# Side-chain substitutions in a minibinder against a Thalassospira acetyltransferase

The starting design is a 73-residue minibinder that lays two helices against an acetyltransferase from Thalassospira, whose sequence here may represent a single domain. All structures and outcomes described below are computed predictions, not measurements.

Target sequence: MAPATPDLTWLDCDFDDLSARHVHSLLKLRQQIFIIEQTCIFPDIDGLDPVCRHVIAYEGDDVLAAARIVAPGIDPDHTAQGDRPAIGRVVTSERLRGQGIGREVMRRAIAACEQQFAGKPIYLNGQLYLRDFYESLGFVQFGAEYDEDGIPHISMERPAG

Starting binder: QHHHHHHFSLEELEKFYKNVMKFYDHIWKLYKRARKRGDDPEEIEALMEILQLLHEMMRILREMMEEAKEEEQ

Structure prediction before any mutation:
């Protein structure tokens, strides 16, 4: 008998259209994954969430997977983004590990970028160890790898289409 | 597992603090609006919980900034 998979509801919308309970759950999930599990000691909150589009998967009030879409021109700290939308803050609850949900989050975030920013490539800044995963979704590395707080990172773009 | 101070400069900590403040200000506006509209009490409570979290993050960042100043002495 296969393990039970939660019945996920998917939503993509601007920040202000998320319920407050989903925002609270989203922040807890990002804190758990980025800070506690990955031991990356950096403030996850960079001030951009309220002006971004968010993809979430949830069950009731619990957000179990998410990604964030940053429009061109609103993130002053990532000049490599250029005139492309960016996908970031990609997280999946440990409850969903091994079920392909991270790929589904990315597919939905890519579709949202294509809908809103037709004809533009999509940018991401990711940890090097995830390069093969992003390549399987059509992303291609550009530029050299660089170190960010002791963790190798790369810039990647997915061509338009 | 014991805490150790990550090597953030005072300038980086000040930027983190400003970023958290920006988010706090946005949630505060949502909270005031929800109160005025008489929104669902559970949604209003969730906004308060987010504000409390952000306030605690700002408190921690202030402590880290004070420690960073002392280390520069």
């Amino acid at each position: 008998m296969a393990p039970a998979t939660p019945d996920l509801t998917w939503l993509d919308c601007d920040f202000d259209d998320l319920s407050a309970r989903h925002v609270h759950s989203l922040l807890k999930l990002r804190q758990q994954i980025f800070i506690i599990e990955q031991t990356c000691i950096f403030p996850d909150i960079d001030g951009l969430d309220p002006v971004c589009r968010h993809v979430i998967a949830y069950e009731g009030d619990d957000v179990l997977a998410a990604a964030r879409i940053v429009a061109p021109g609103i993130d002053p700290d990532h000049t490599a983004q250029g005139d492309r939308p960016a996908i970031g803050r990609v997280v999946t609850s440990e409850r969903l590990r091994g079920q392909g949900i991270g790929r589904e989050v990315m597919r939905r975030a890519i579709a949202a970028c294509e809908q809103q920013f037709a004809g533009k490539p999509i940018y991401l800044n990711g940890q090097l160890y995830l390069r093969d995963f992003y390549e399987s979704l059509g992303f291609v590395q550009f530029g050299a790898e660089y170190d960010e707080d002791g963790i190798p990172h790369i810039s990647m773009e997915r061509p338009a289409g | 597992q014991h805490h150790h101070h990550h090597h953030f400069s005072l300038e980086e900590l000040e930027k983190f603090y400003k970023n958290v403040m920006k988010f706090y200000d946005h949630i505060w506006k949502l909270y005031k609006r929800a109160r005025k509209r008489g929104d669902d009490p559970e949604e209003i409570e969730a906004l308060m919980e987010i504000l409390q979290l952000l306030h605690e993050m700002m408190r921690i960042l202030r402590e880290m900034m004070e420690e960073a100043k002392e280390e520069e002495q």

On the binder's first helix, F23 sits among target F15, L27, I45 and P50, with H26 and I27 also against target F15. On the second, A46, L47, E49 and I50 cover the target helix from A20 to H24. The binder's acidic D40, E42 and E43 form salt bridges with target R21.

Each trial modifies the best design so far, called the parent, which stays in place unless a replacement is stated. Substitutions always refer to the binder, and target residues are identified as such.

## 1. F8->Y + F16->G + E49->I + I50->K

In the parent, F8 grazes target I41 and F42, F16 rests on target P43, E49 on target H24, and I50 on target V23 and H24. Together, the substitutions are predicted to reduce affinity sharply, and no reliable pose emerges. Removing a ring and putting a charge in a packed position could both be costly, but their effects cannot be separated.

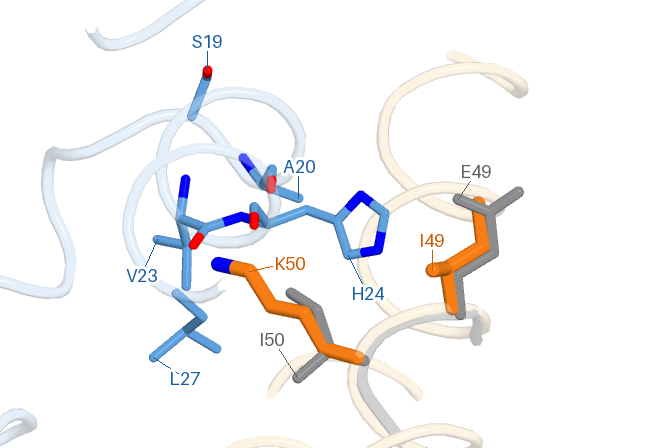
I50->K and E49->I laid onto the parent's pose near target A20, V23 and H24, with old side chains gray, new ones orange and target residues blue. Throughout, dashed lines are the polar contacts of just the one model drawn; the description keeps to bonds found in a majority of the models.

## 2. L30->I

L30 lies at the edge of target F15 and D16. The modelled change destabilizes binding. Isoleucine keeps the same marginal contacts, while E42 stops packing against target R21. The local contacts offer little explanation, though β-branched residues generally suit helices less well than leucine.

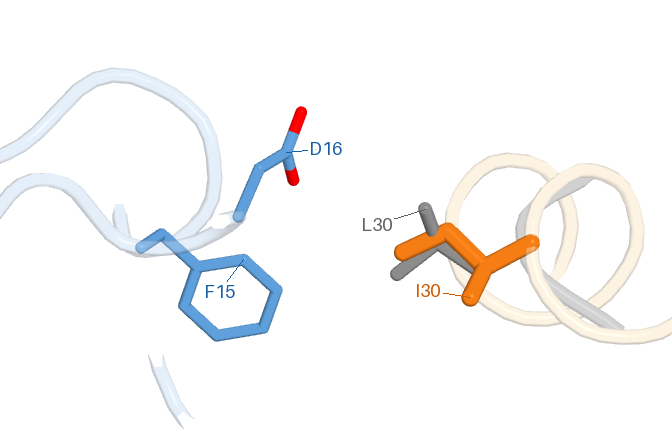
L30->I beside target F15 and D16.

## 3. E42->P + A46->G

E42 packs against target R21 and pairs with its charge, while A46 covers target A20 and R21. Predicted binding is weaker. Both new residues make only slight contact, and the salt bridges to target R21 pass from D40, E42 and E43 to E45 and E49. The replacements apparently do not compensate, and proline and glycine may also loosen the helix.

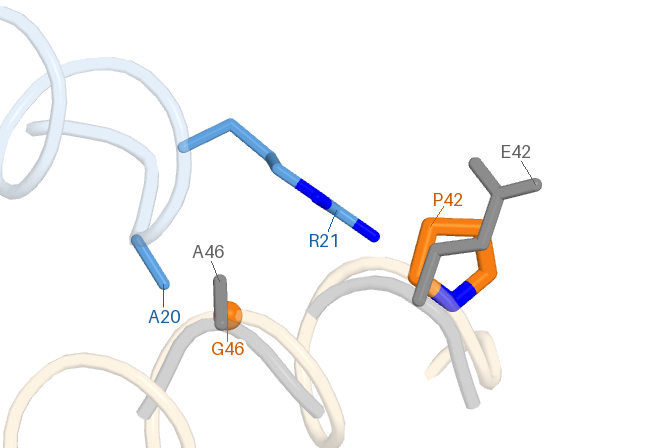
A46->G and E42->P near target A20 and R21.

## 4. F16->Y + L53->T

F16 rests on target P43, and L53 only brushes target Q31. The pair is predicted to be about affinity-neutral. Y16 keeps target P43 and reaches target I45, as does V20, while T53 remains peripheral. Retaining an aromatic ring probably preserves the role of position 16.

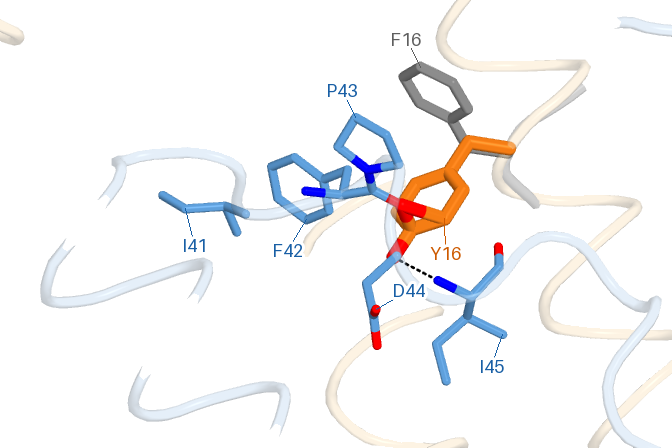
F16->Y beside target P43 and I45.

## 5. E49->P

E49 lies against target H24. In the model, proline is strongly destabilizing for binding, leaving no dependable pose. Proline lacks a backbone amide hydrogen, so it probably distorts the helix that carries the neighboring contacts.

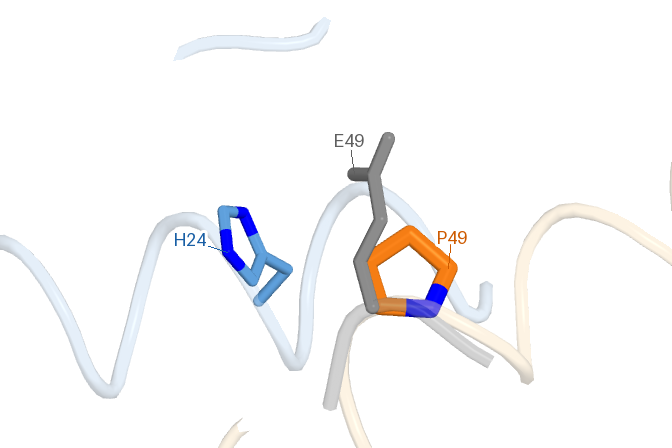
E49->P beside target H24.

## 6. L53->M

L53 makes only glancing contact with target Q31. Binding after this substitution is predicted to be much stronger, and the variant becomes the parent. M53 packs against target L27. Elsewhere, V20 meets target I45, F23 meets target D49, and E49 hydrogen-bonds to target H24. The long, flexible methionine seems to reach a hydrophobic surface that branched leucine and threonine miss.

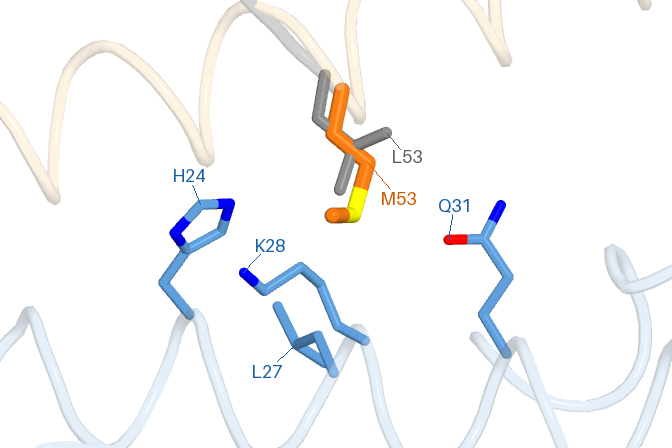
L53->M among target H24, L27, K28 and Q31.

## 7. L47->R + M53->A

L47 covers target A20, and M53 covers target L27. The combination is computed to reduce affinity. R47 still meets target A20, but A53 has no lasting contact, and the pose shifts. Losing methionine's reach is a plausible cause, although a new positive charge near target R21 could contribute.

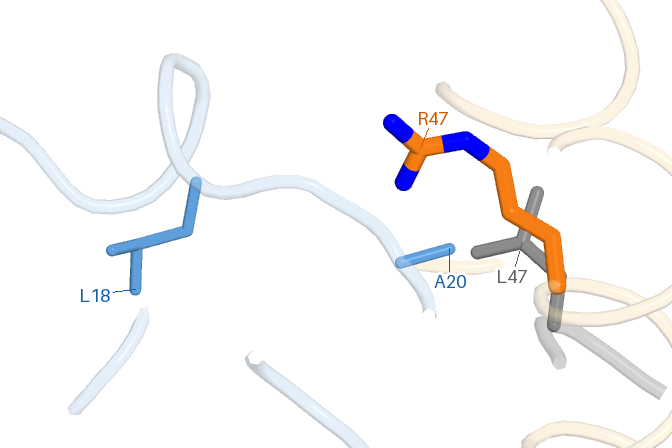
L47->R near target L18 and A20.

## 8. H5->N + F8->Y

Both positions lie in the binder's N-terminal loop, where H5 has no persistent partner and F8 now rests on target C40. The prediction is stabilizing for binding, and both substitutions are carried forward. N5 remains free and Y8 keeps target C40, so the contacts neither explain the gain nor assign it to either residue.

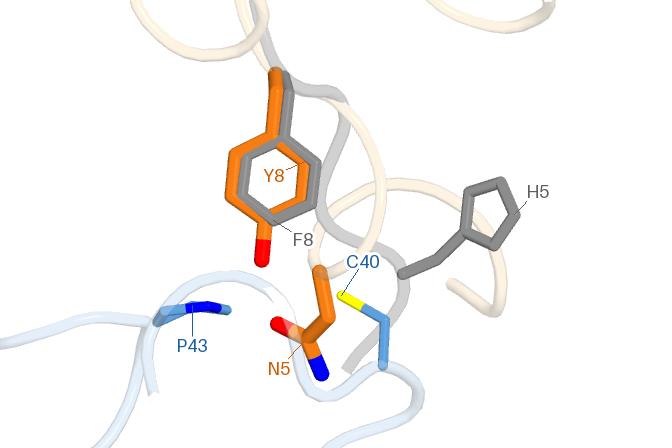
F8->Y and H5->N, with target C40 and P43.

## 9. M57->I

In the current parent, M57 on the second helix packs against target I41, F42 and I45. Predicted binding stays about the same. I57 keeps the first two partners and loses the last, while M53 gains target Q31. This patch appears not to require methionine.

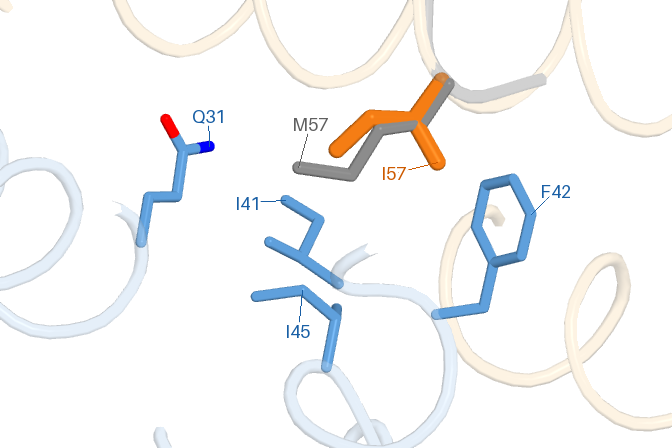
M57->I near target I41, F42 and I45.

## 10. Y8->W

Y8 rests on target C40. Tryptophan is predicted to lower affinity. It lies on target I41 and P43 instead, while F16 trades target F42 for I45, and M57 loses target I41 and F42. The larger ring may disturb its neighbors' packing.

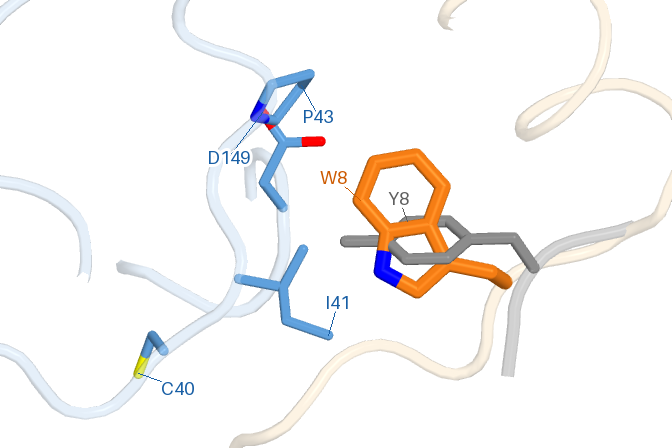
Y8->W near target C40, I41 and P43.

## 11. N19->S

N19, on the first helix, packs against target D46. The computed effect on binding is destabilizing. Serine keeps that contact and adds a hydrogen bond to the same residue's backbone, but Y8, F16 and M57 each lose a partner among target C40, I41 and F42. The shorter side chain may reseat the helix, at a cost the hydrogen bond does not repay.

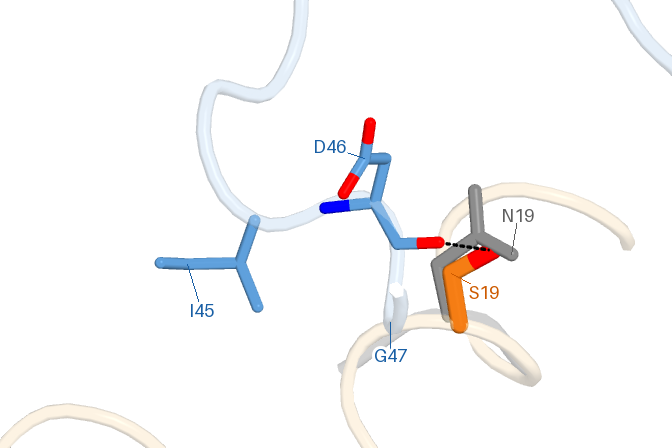
N19->S beside target I45, D46 and G47.

## 12. K22->D + M57->P

K22 skims target G47, and M57 covers target I41, F42 and I45. Binding is expected to be weaker. D22 has no stable contact, and P57 retains only target F42. Proline may kink the second helix, and aspartate may be unwelcome near the target's acidic D46 and D49, but neither effect is isolated.

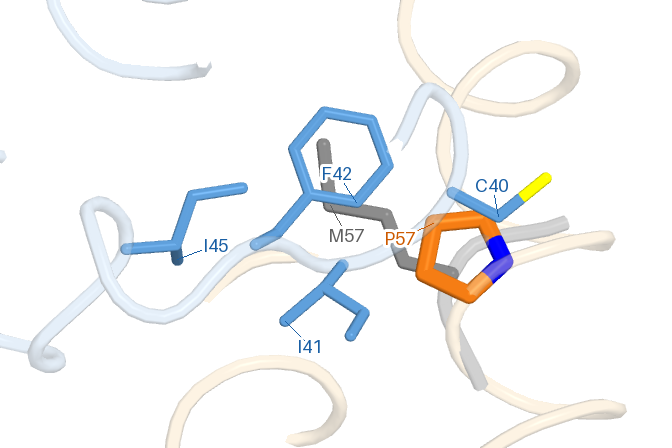
M57->P near target I41, F42 and I45.

## 13. N19->S + H26->N

N19 meets target D46, while H26 packs against target F15 and P50 and hydrogen-bonds to target D16. Predicted affinity falls steeply. The pose shifts, S19 moves to target G47, and N26 loses steady contact. Because N19->S alone does less harm, losing the ring at position 26 probably adds to the damage.

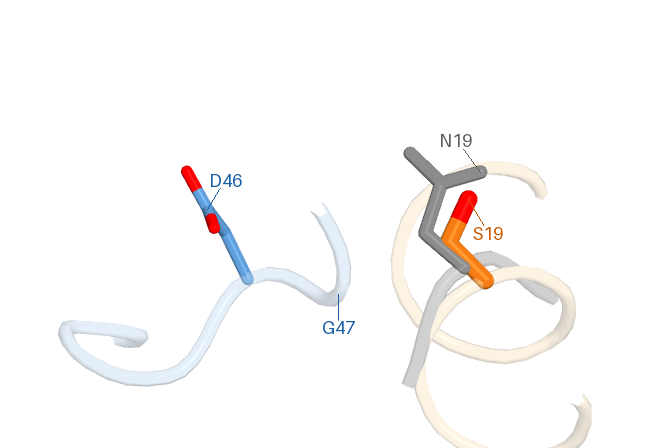
N19->S near target D46 and G47, with the parent laid onto the new pose.

## 14. L61->A

L61, late in the second helix, touches target F42. The substitution is roughly neutral for modelled binding. Alanine loses the contact, and Y8 leaves target C40 to hydrogen-bond with the backbone of target I41. The leucine contact appears dispensable.

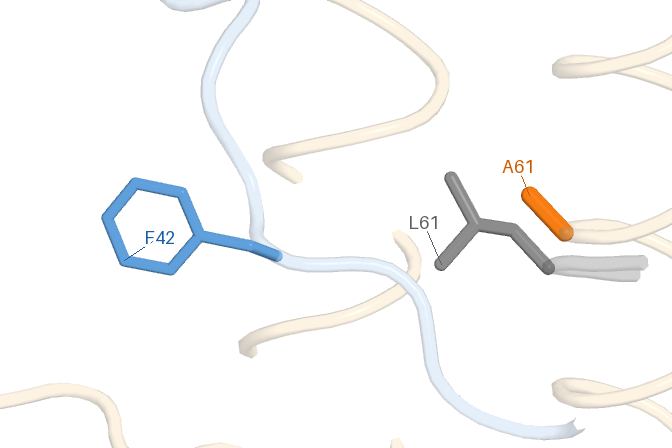
L61->A near target F42.

## 15. H26->F + L61->V

H26 engages target F15, D16 and P50, and L61 touches target F42. Predicted binding is essentially unchanged. V61 makes no sustained contact, while F26 keeps the packing on target F15 and P50 without the hydrogen bond to D16. Set beside the asparagine variant, this suggests that a ring matters more here than a polar group.

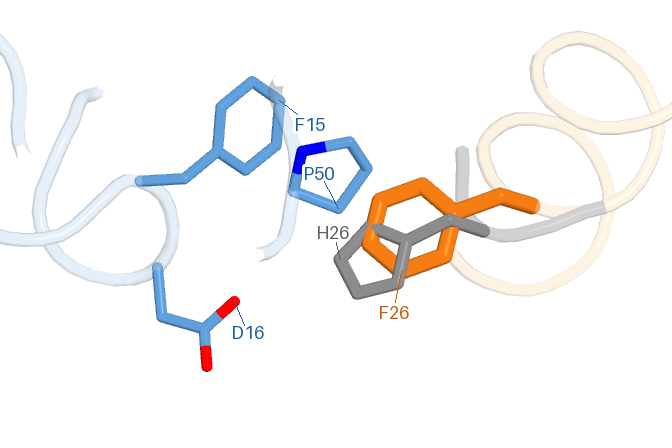
H26->F beside target F15, D16 and P50.

## 16. K15->G

K15, on the first helix, forms a salt bridge with target D77. Glycine is predicted to leave affinity about level, although it makes no lasting contact. The bridge probably contributes little, as is common for charge pairs exposed to water.

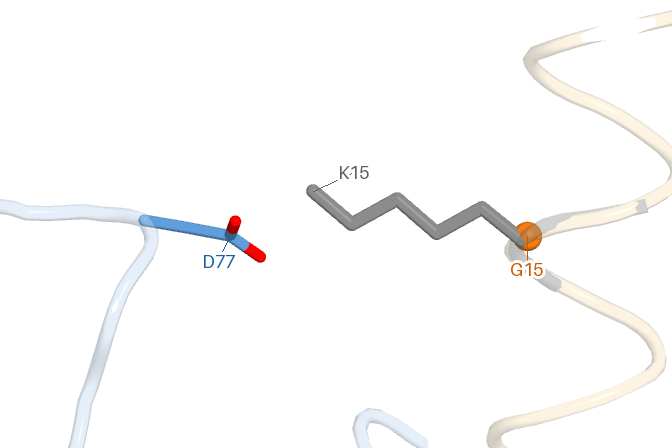
K15->G near target D77.

## 17. S9->T + L47->H + M48->E + M57->E

S9 and M48 have no regular target partners, L47 covers target A20, and M57 packs against target I41, F42 and I45. The set is predicted to stabilize binding, and all four substitutions are kept. T9 and E48 remain free, H47 keeps target A20, and E57 only grazes target I45. Elsewhere, H6 gains target D149, L30 target D16, and I50 target A20, while hydrogen bonds from E43 to the target R21 backbone and from E49 to target H24 disappear. The binder may settle slightly differently, but no single substitution can be credited.

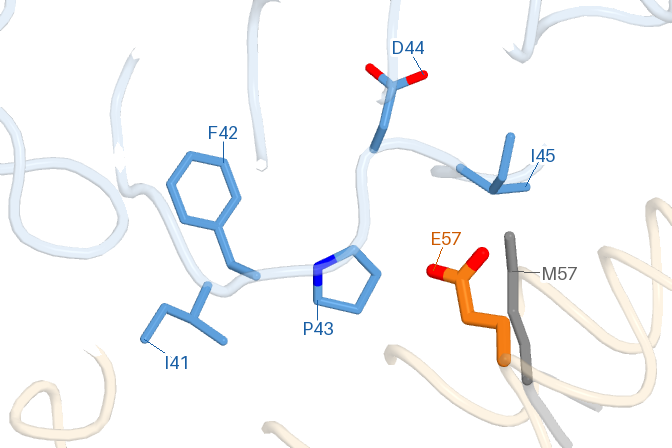
M57->E near target I41, F42 and I45.

## The final design and what the target favors

The best design carries H5->N + F8->Y + S9->T + L47->H + M48->E + L53->M + M57->E. Its interface is modelled with confidence, and its predicted binding is far better than that of the starting design.

Final binder: QHHHNHHYTLEELEKFYKNVMKFYDHIWKLYKRARKRGDDPEEIEAHEEILQMLHEEMRILREMMEEAKEEEQ

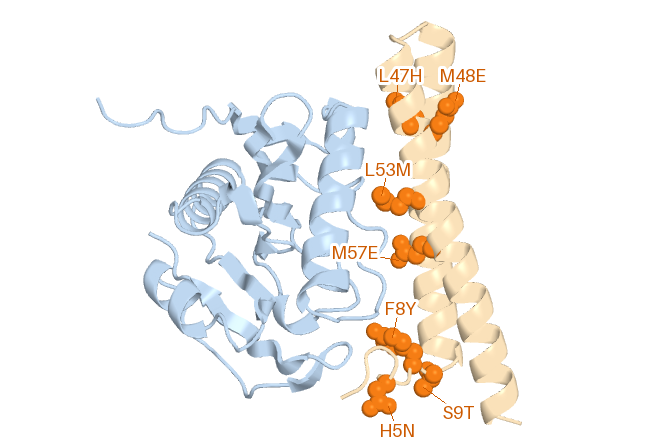
The whole final complex, with the target pale blue, the binder pale orange and side chains that differ from the start as orange spheres.

The predictions favor hydrophobic coverage of target F15, L27, I45 and P50. The clearest gain comes from a long, flexible, nonpolar side chain at binder position 53, which finally rests on target L27 and K28. A ring at position 26, histidine or phenylalanine, suits target F15 and P50, and an aromatic residue at 16 suits target P43. F23 is central to this surface, although it is never varied.

Along the target helix, the favored design keeps a small A46 and a nonpolar I50 against target A20 to H24, with acidic residues at 40, 42 and 43 around target R21. These preferences are less certain, since those positions change only in combination or not at all. Lysine at 15 and hydrophobic residues at 57 and 61 appear optional.

The predictions discourage proline in the second helix, especially at 49, along with tryptophan at 8, serine at 19 and isoleucine at 30. An added hydrogen bond is no assurance of better predicted binding if the surrounding packing suffers.